The target was acylphosphatase from Betaproteobacteria.

Target sequence: MPDAPSSGAPLARHLRISGKVQGVGYRIAFEQQARTLGLAGWVRNRLDGSVEALVAGEPKAIEAIIIWSHHGPAAAQVEDVAIIDAGDTALEPGKFERLRTA

Starting nanobody (VHH), numbered sequentially along the chain: ELQLVESGGGLVQAGGSLTVSCAASGFTLSDYAMGWSRQAPGKERELVAGILIDGSTFYADTVKGRFTISRDNAKNTLYLQMNSLKPEDTAMYYCARYRTRPGGGGDGGAYWGQGTQVTVSG

Here is the predicted structure of the unmutated complex.
């Protein structure tokens, strides 16, 4: 089955952000950026020290937050942003959450 | 060989204008999202402007209305036009290439140039 987006369906991306990204306000700043860009999804810390996010929405907004995620808030030192196509992930439009560490 | 070379920095009076350039080699600039960041002495690096693969642009609030990012695909060069410059804009300006599409391989980070100094006096 081809994985073509349907008309009106948002794109989704799963991100794993590595570096000095915990304890620097990254999740709060990411959430603020996502809300400004109109993205749905979530962000959380991982036990390995990385930040994980799922973002869904307009392709331009996803590209913009990916660019932002390479920087983060002023205290962050981002070394890598791994990006995975999340396919047909269903998320509530306009909802963005910070999840518990996992 | 992959390179980003910034140029065009210099000393300018407050209220003045300056354009910095970033010549890319080793890749096609329009296949990637690109951006300009700056770092003032003793401060962390700050993203100031980005251009998406499709040419759409965005700006930090501190420069919106004064700075314009653009690219010339025939010259494989990224630009930042800076108008109404303030002493607070004094910084080393870096261009960067970002991966924004899914993929494997070993390079998930941003690729940075060496920077060009902009100094705004007055």
């Amino acid at each position: 089955m081809p994985d073509a987006p349907s008309s009106g369906a948002p794109l989704a991306r799963h991100l794993r952000i590595s570096g000095k990204v915990q304890g620097v306000g990254y999740r709060i700043a990411f959430e603020q950026q996502a809300r400004t860009l109109g993205l749905a999804g979530w962000v959380r810390n991982r036990l390995d020290g990385s930040v994980e996010a799922l973002v869904a929405g307009e392709p331009k907004a996803i590209e913009a937050i990916i660019i932002w995620s390479h920087h983060g808030p002023a205290a962050a030192q981002v070394e890598d942003v791994a990006i995975i196509d999340a396919g047909d992930t269903a998320l509530e439009p306009g909802k963005f959450e910070r999840l518990r560490t996992a | 060989e992959l390179q980003l070379v910034e140029s065009g920095g210099g000393l300018v009076q407050a209220g003045g204008s300056l354009t910095v350039s970033c010549a890319a080699s080793g890749f096609t600039l329009s296949d990637y999202a690109m951006g300009w960041s700056r770092q003032a002495p003793g401060k962390e690096r700050e993203l100031v402007a980005g251009i998406l693969i499709d040419g759409s642009t965005f700006y930090a609030d501190t420069v919106k209305g004064r700075f314009t990012i653009s690219r010339d695909n025939a010259k494989n060069t990224l630009y930042l036009q800076m108008n109404s410059l303030k002493p607070e804009d004094t910084a080393m300006y870096y261009c960067a290439r970002y991966r924004t599409r899914p993929g494997g391989g070993g390079d998930g980070g941003a690729y940075w140039g060496q920077g060009t100094q902009v100094t705004v006096s007055g």

All structures and outcomes described here were computed, and none comes from a binding experiment.

Design 1 introduced Y98S+G108R into CDR3 of the starting nanobody, which served as the reference (the best design so far). Y98 had packed against target helix residues I67, H70 and H71 and hydrogen-bonded to H71, while the G108 backbone had bonded to target D80 and V81. Computed binding went down sharply. No reliable pose emerged; serine probably could not fill the space left by the ring, and arginine may have strained the loop.

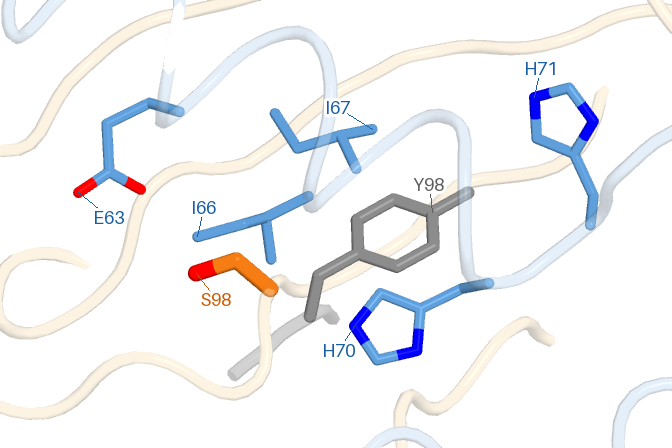
Y98S near target I67, H70 and H71, with the old side chain in gray, the new one in orange and target residues in blue. In every panel, a dashed line is a polar contact in that particular model; the description keeps to bonds found in a majority of the models.

Design 2 carried A33N+G109Y. A33 in CDR1 had rested on target E63 and I67, and the G109 backbone in CDR3 had hydrogen-bonded to target D80. The modelled interface deteriorated. N33 bonded to target E63, but the backbone of binder I53 lost its bond to that residue, and Y109 only grazed target H70, E79 and D80. The new bond apparently did not make up for those lost.

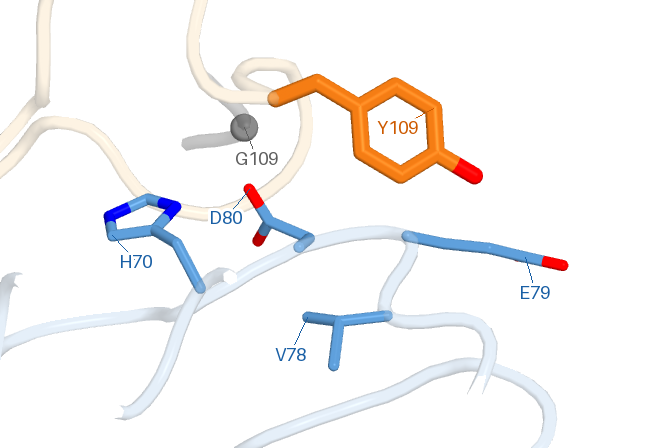
G109Y beside target H70, V78, E79 and D80.

Design 3, F58I+Y98L, replaced aromatic residues on the target helix: F58 in CDR2 had covered A64 and I67, and Y98 had covered I67, H70 and H71. It was expected to be a much weaker binder. The complex could not be modelled with confidence, suggesting that hydrophobicity alone did not substitute for one or both rings.

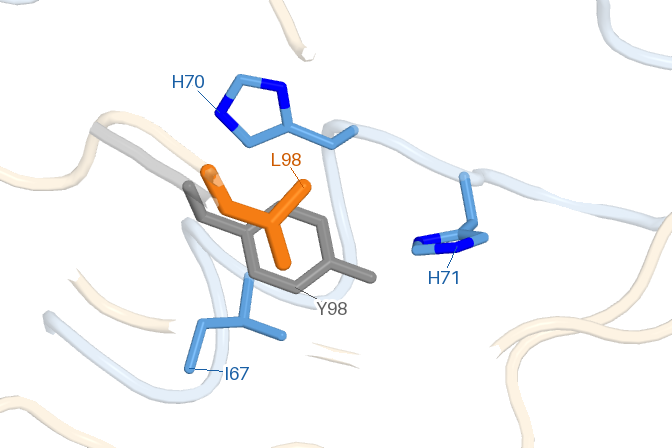
Y98L with target I67, H70 and H71.

Design 4 combined I53N+G109Y. I53 in CDR2 had met target E63 through packing and a backbone hydrogen bond, and G109 had bonded to target D80. The pair was predicted to weaken binding. N53 scarcely reached E63, Y109 lay against target E79, and binder L47 gained contact with target W68. As in design 2, the backbone bonds at positions 53 and 109 disappeared, a plausible shared cause.

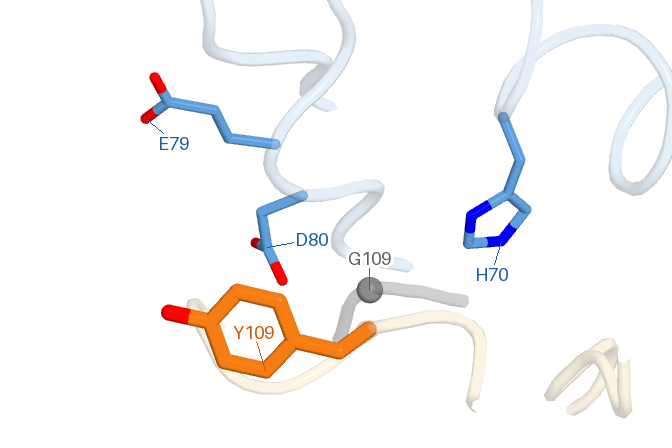
G109Y near target H70, E79 and D80.

In design 5, I53V+Y98I+G103I changed the residues contacting target E63 and the I67/H70/H71 patch, along with a CDR3 glycine that had skimmed target I83. Computed binding fell steeply. No dependable pose was found. Isoleucine lacks the ring and hydroxyl of Y98, although the other mutations may have contributed.

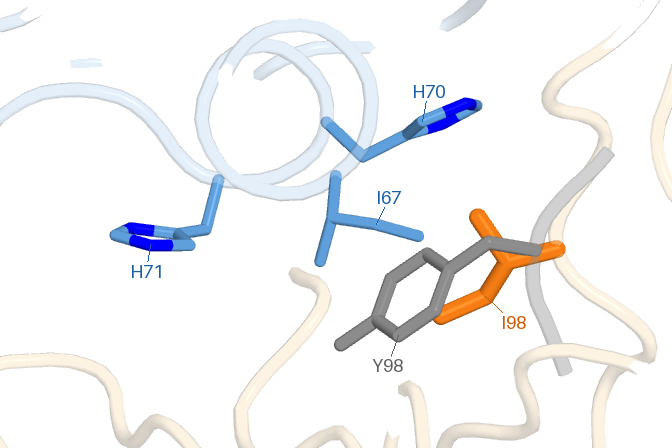
Y98I alongside target I67, H70 and H71.

Design 6, Y98K+R99V, altered the same tyrosine and its neighbour R99, which had only brushed target I66, H70 and I83. These mutations were expected to hurt considerably. The nanobody could not be placed reliably. Given how little R99 had touched, exchanging the well-packed ring for a flexible, charged lysine seemed the likelier cause.

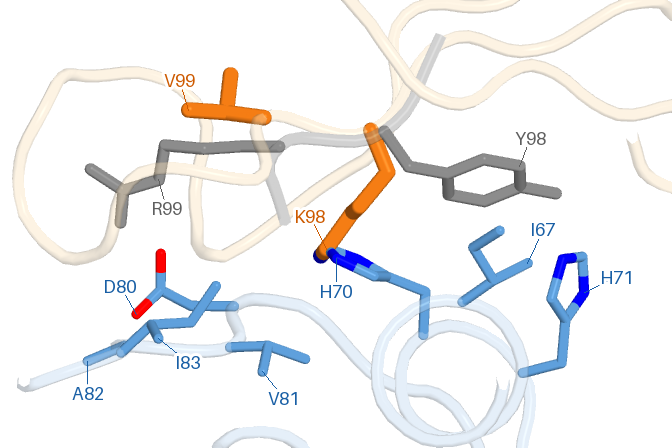
Y98K+R99V overlaid on the reference pose, near target I67, H70, H71 and I83.

Design 7 carried I53N+F58S+Y98L, at positions that together had contacted target E63, A64, I67, H70 and H71. It was predicted to weaken binding greatly. No convincing complex formed, perhaps because packing was reduced along much of the helix at once.

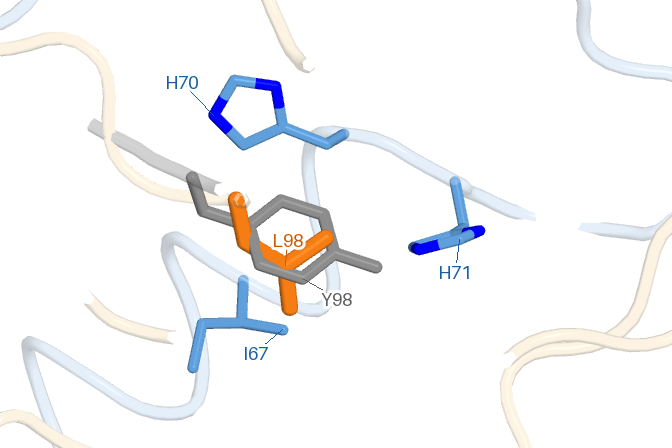
Y98L superimposed on the reference pose, with target I67, H70 and H71.

Design 8 introduced L52H+A110N. L52 in CDR2 had lain against target K60 and E63, and A110 in CDR3 against target H70. Computed binding went down. Both new residues kept those contacts, with H52 also reaching target A64 and hydrogen-bonding to E63, and N110 bonding to H70. However, binder G108 and G109 lost their backbone bonds to target D80, which may have outweighed the gains.

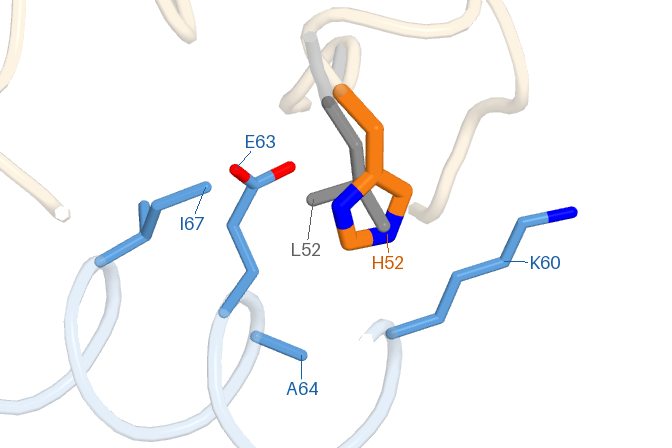
L52H among target K60, E63, A64 and I67.

Design 9 was L52Y+Y98I+T100W. L52 had touched target K60 and E63, Y98 had occupied its helix patch, and T100 in CDR3 had bonded to target E63 and packed against I66. The modelled interface deteriorated severely, leaving no trustworthy pose. The larger rings may have crowded the helix, but the loss of Y98 could also account for the result.

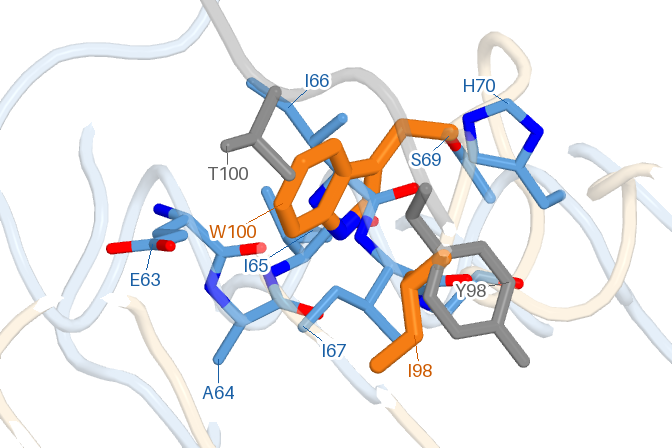
T100W+Y98I laid onto the reference pose, beside target residues E63 to H70.

Design 10 made the substitutions I53L+F58W, where I53 had engaged target E63 and F58 had covered target A64 and I67. Predicted binding was essentially unchanged, and the mutations were not kept. L53 preserved both the packing and the backbone bond to E63, whereas W58 only grazed I67. Close packing at position 58 therefore appeared dispensable.

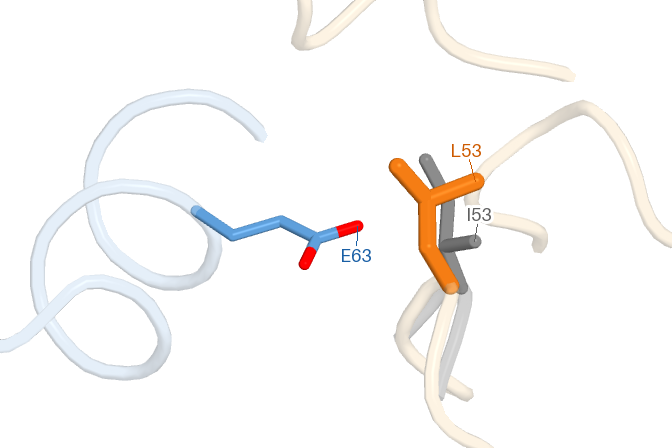
I53L next to target E63.

Design 11 introduced R101F+P102L in CDR3. R101 had made marginal contact with target I83, and P102 had packed against target R13, I83, I84 and D85. The pair was predicted to strengthen binding, and this design became the reference. F101 and L102 had the same partners as their predecessors, while the backbone of binder G105 gained a hydrogen bond to target D80. Removing proline's constraint, or a positive charge near target R13, may have let the loop settle, but neither mutation was tested alone.

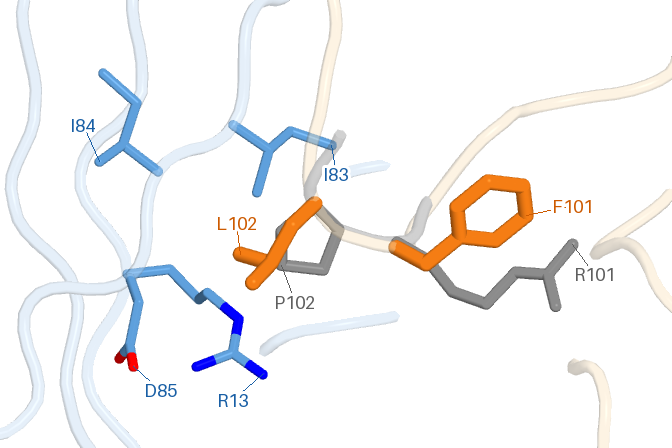
R101F+P102L with target R13, I83, I84 and D85.

Design 12 added Y98K+R99M+T100V to this reference. Y98 still covered target I67, H70 and H71, R99 now bonded to the backbone of target V81, and T100 contacted target E63 and I66. A far weaker binder was expected. No pose could be assigned confidently; disturbing the side-chain hydrogen bonds of all these residues, along with the tyrosine's packing, probably left CDR3 poorly anchored.

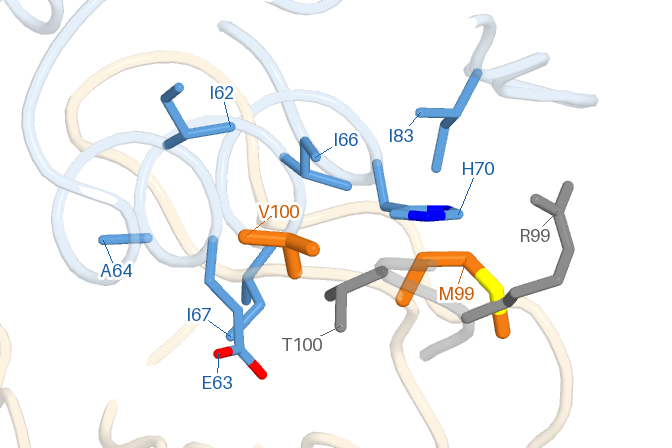
R99M+T100V overlaid on the reference pose, near target E63, I66, H70 and I83.

Design 13, I53R+R99W, changed residues that had hydrogen-bonded to target E63 and V81, respectively. Computed binding stayed about level, and the reference was retained. R53 formed a salt bridge with E63 in place of the backbone bond, and W99 made a backbone hydrogen bond to target H70. Binder L47, G106 and G108 gained contacts with target I67, D80 and V81, respectively. Gains and losses seemed to cancel.

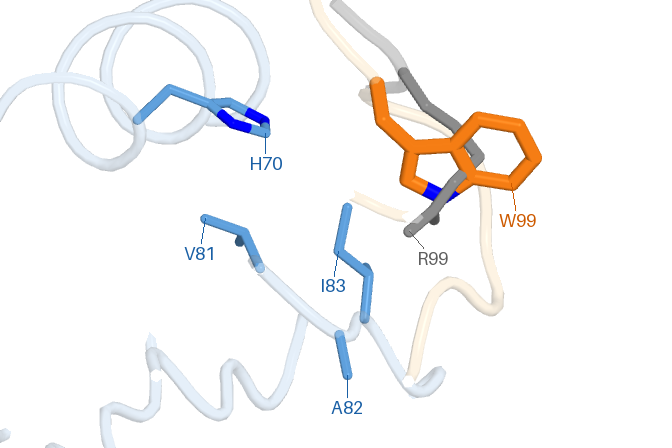
R99W beside target H70, V81, A82 and I83.

Design 14 carried S56M+Y98D+G103D. S56 in CDR2 had hydrogen-bonded to target K60, Y98 to target H71, and G103 to the backbone of target I83. The combination was expected to hurt badly. It yielded no reliable complex, possibly because aspartate put a short, charged group against target I67 and methionine lacked the serine hydroxyl.

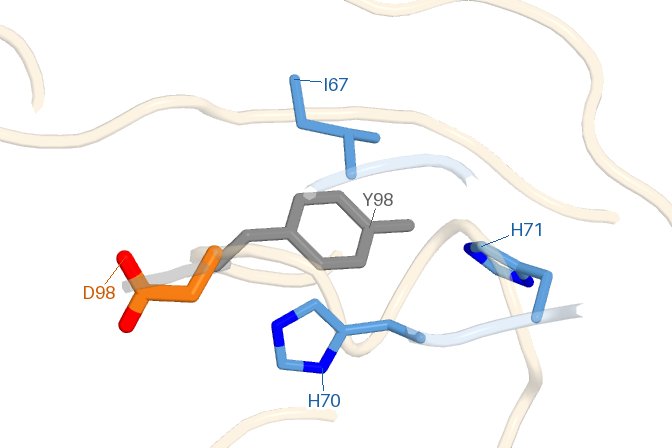
Y98D superimposed on the reference pose, with target I67, H70 and H71.

Design 15 was L52H+G106R+G108F. L52 had packed against target K60 and E63, G106 had brushed target D80, and the G108 backbone had bonded to D80. Computed binding dropped markedly. The pose was uncertain even with Y98 intact. Glycine permits tight turns and close backbone approach, so bulky replacements may have kept CDR3 off the target strand, with L52H possibly adding to the cost.

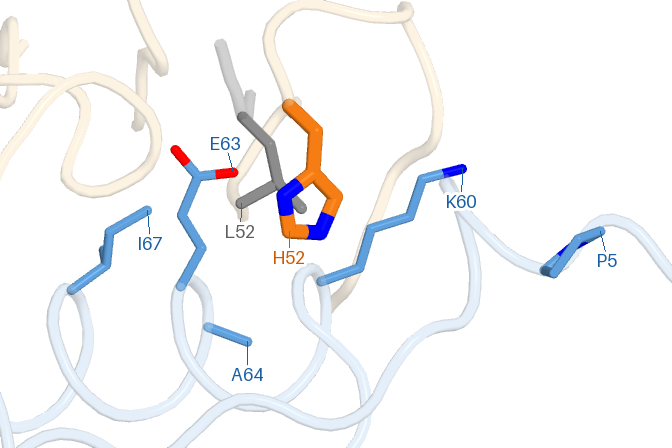
L52H near target P5, K60, E63, A64 and I67.

In design 16, F58L+Y98S+F101Y replaced the rings lying on target I67 and the adjacent histidines, as well as F101, which had hardly reached target I83. The mutations were predicted to weaken binding substantially. Without a credible pose the cause was unresolved, though the result matched every earlier replacement of Y98.

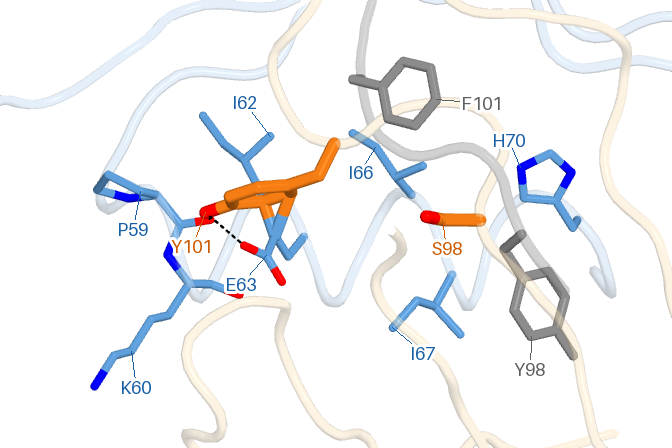
Y98S+F101Y with target P59, I62, E63, I66, I67 and H70.

Design 17 combined F58L+T100I+L102R. F58 had touched target I67, T100 had bonded to target E63 and packed against I66, and L102 had lain on target R13 and I83 to D85. The modelled interface improved, making this the new reference.

The pose shifted and engaged the target's N-terminal loop. L58 packed against target A64, and I100 against target I62, E63 and I66, with a backbone hydrogen bond to target D3. R102 lay on target M1 and D3 and also made a backbone bond to D3. Binder D31 picked up target M1, P2 and D3, and F101 now sat among target residues including P5, L11, P59 and I62. In exchange, binder A33 left target I67, Y98 kept its bond to target H71 but stopped packing on it, and G103 lost its bond to target I83. Greater hydrophobic burial and the new backbone bonds probably outweighed these losses, although no single mutation could be credited.

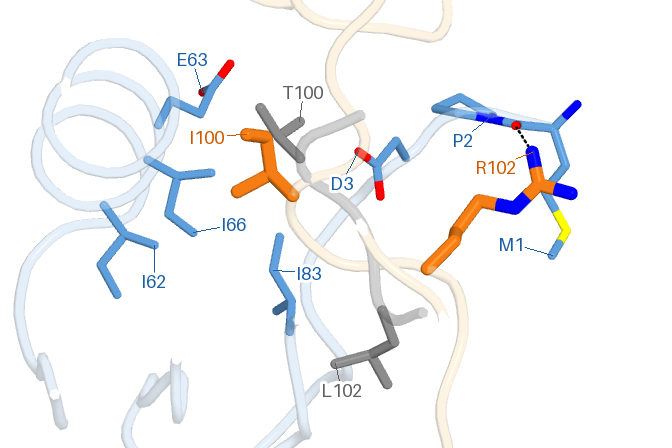
T100I+L102R near target M1, P2, D3, I62, E63 and I66.

Design 18 applied Y98S+I100H to that reference. Y98 had contacted target I67, H70 and H71, and I100 had contacted target D3, I62, E63 and I66. The result was expected to be a much weaker binder. No well-defined pose remained. Besides the familiar loss of tyrosine, a polar imidazole may have suited the target's isoleucines poorly.

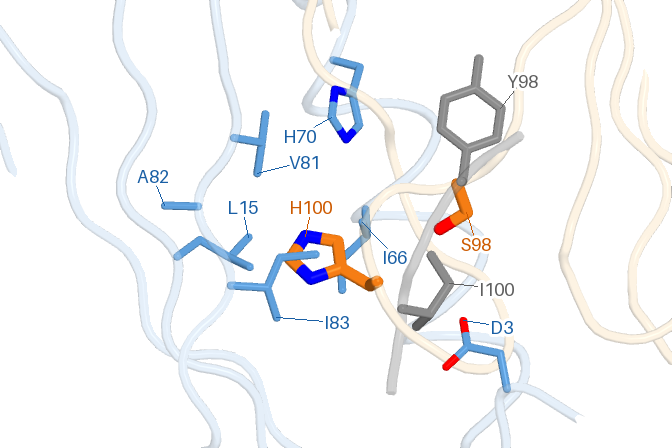
Y98S+I100H laid onto the reference pose, near target D3, I66, H70 and I83.

Design 19 introduced L52Y+F101Y+R102K. L52 had rested on target K60 and E63, and R102 on target M1 and D3. F101 had been surrounded by target D3, A4, P5, L11, P59, I62 and E63, with backbone bonds to D3 and R13. Computed binding went down sharply, and the complex could not be modelled reliably. An added hydroxyl may have been hard to bury at position 101, or Y52 may have crowded the helix, but these effects were not separated from that of R102K.

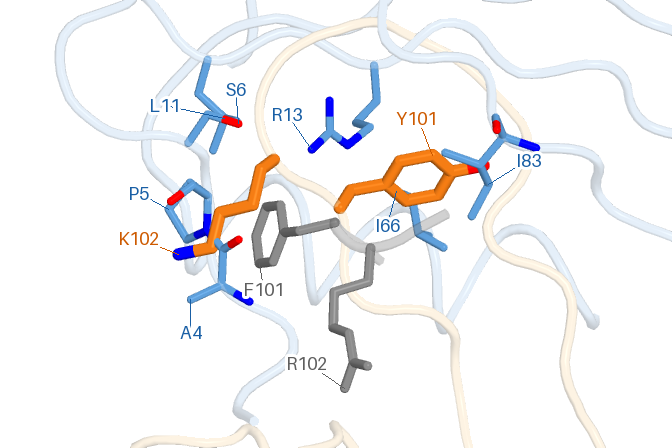
F101Y+R102K overlaid on the reference pose, near target A4, P5, L11 and R13.

The best design overall was design 17, which differed from the start by F58L+T100I+R101F+P102R. It was expected to be a much stronger binder than the starting nanobody, although its interface was predicted with only moderate confidence.

Final sequence: ELQLVESGGGLVQAGGSLTVSCAASGFTLSDYAMGWSRQAPGKERELVAGILIDGSTLYADTVKGRFTISRDNAKNTLYLQMNSLKPEDTAMYYCARYRIFRGGGGDGGAYWGQGTQVTVSG

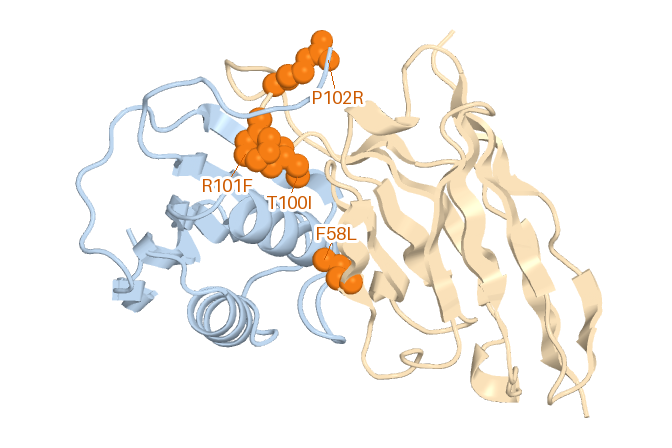
The final complex, with the target in pale blue, the binder in pale orange and side chains that differ from the start as orange spheres.

Taken together, the predictions favored a binder that covered the target helix from K60 to H71 and also engaged the N-terminal loop. Tyrosine at binder position 98 appeared central, offering a ring to target I67 and H70 and a hydrogen bond to H71. Every design lacking it fared far worse, though each carried other mutations. The best combination in CDR3 placed an aliphatic I100 against target I62 and I66, a nonpolar aromatic F101 among target P5, L11, P59 and I62, and R102 beside target M1 and D3, supported by binder D31. In CDR2, the favored arrangement had L52 packed against target K60 and E63, an acidic D54 and the hydroxyl of S56 paired with K60, and the backbone at position 53 bonded to E63. Binder L47, A110 and W112 completed the cover over the target histidines.

Binder positions 53, 58 and 99 tolerated some variation. The predictions disfavored designs that replaced Y98, put histidine or tyrosine at position 52, or added bulky side chains at G106, G108 or G109 near target D80 and V81, with the caveat that all these changes were made in combination. New side-chain hydrogen bonds brought no predicted benefit in designs that also lost existing backbone bonds.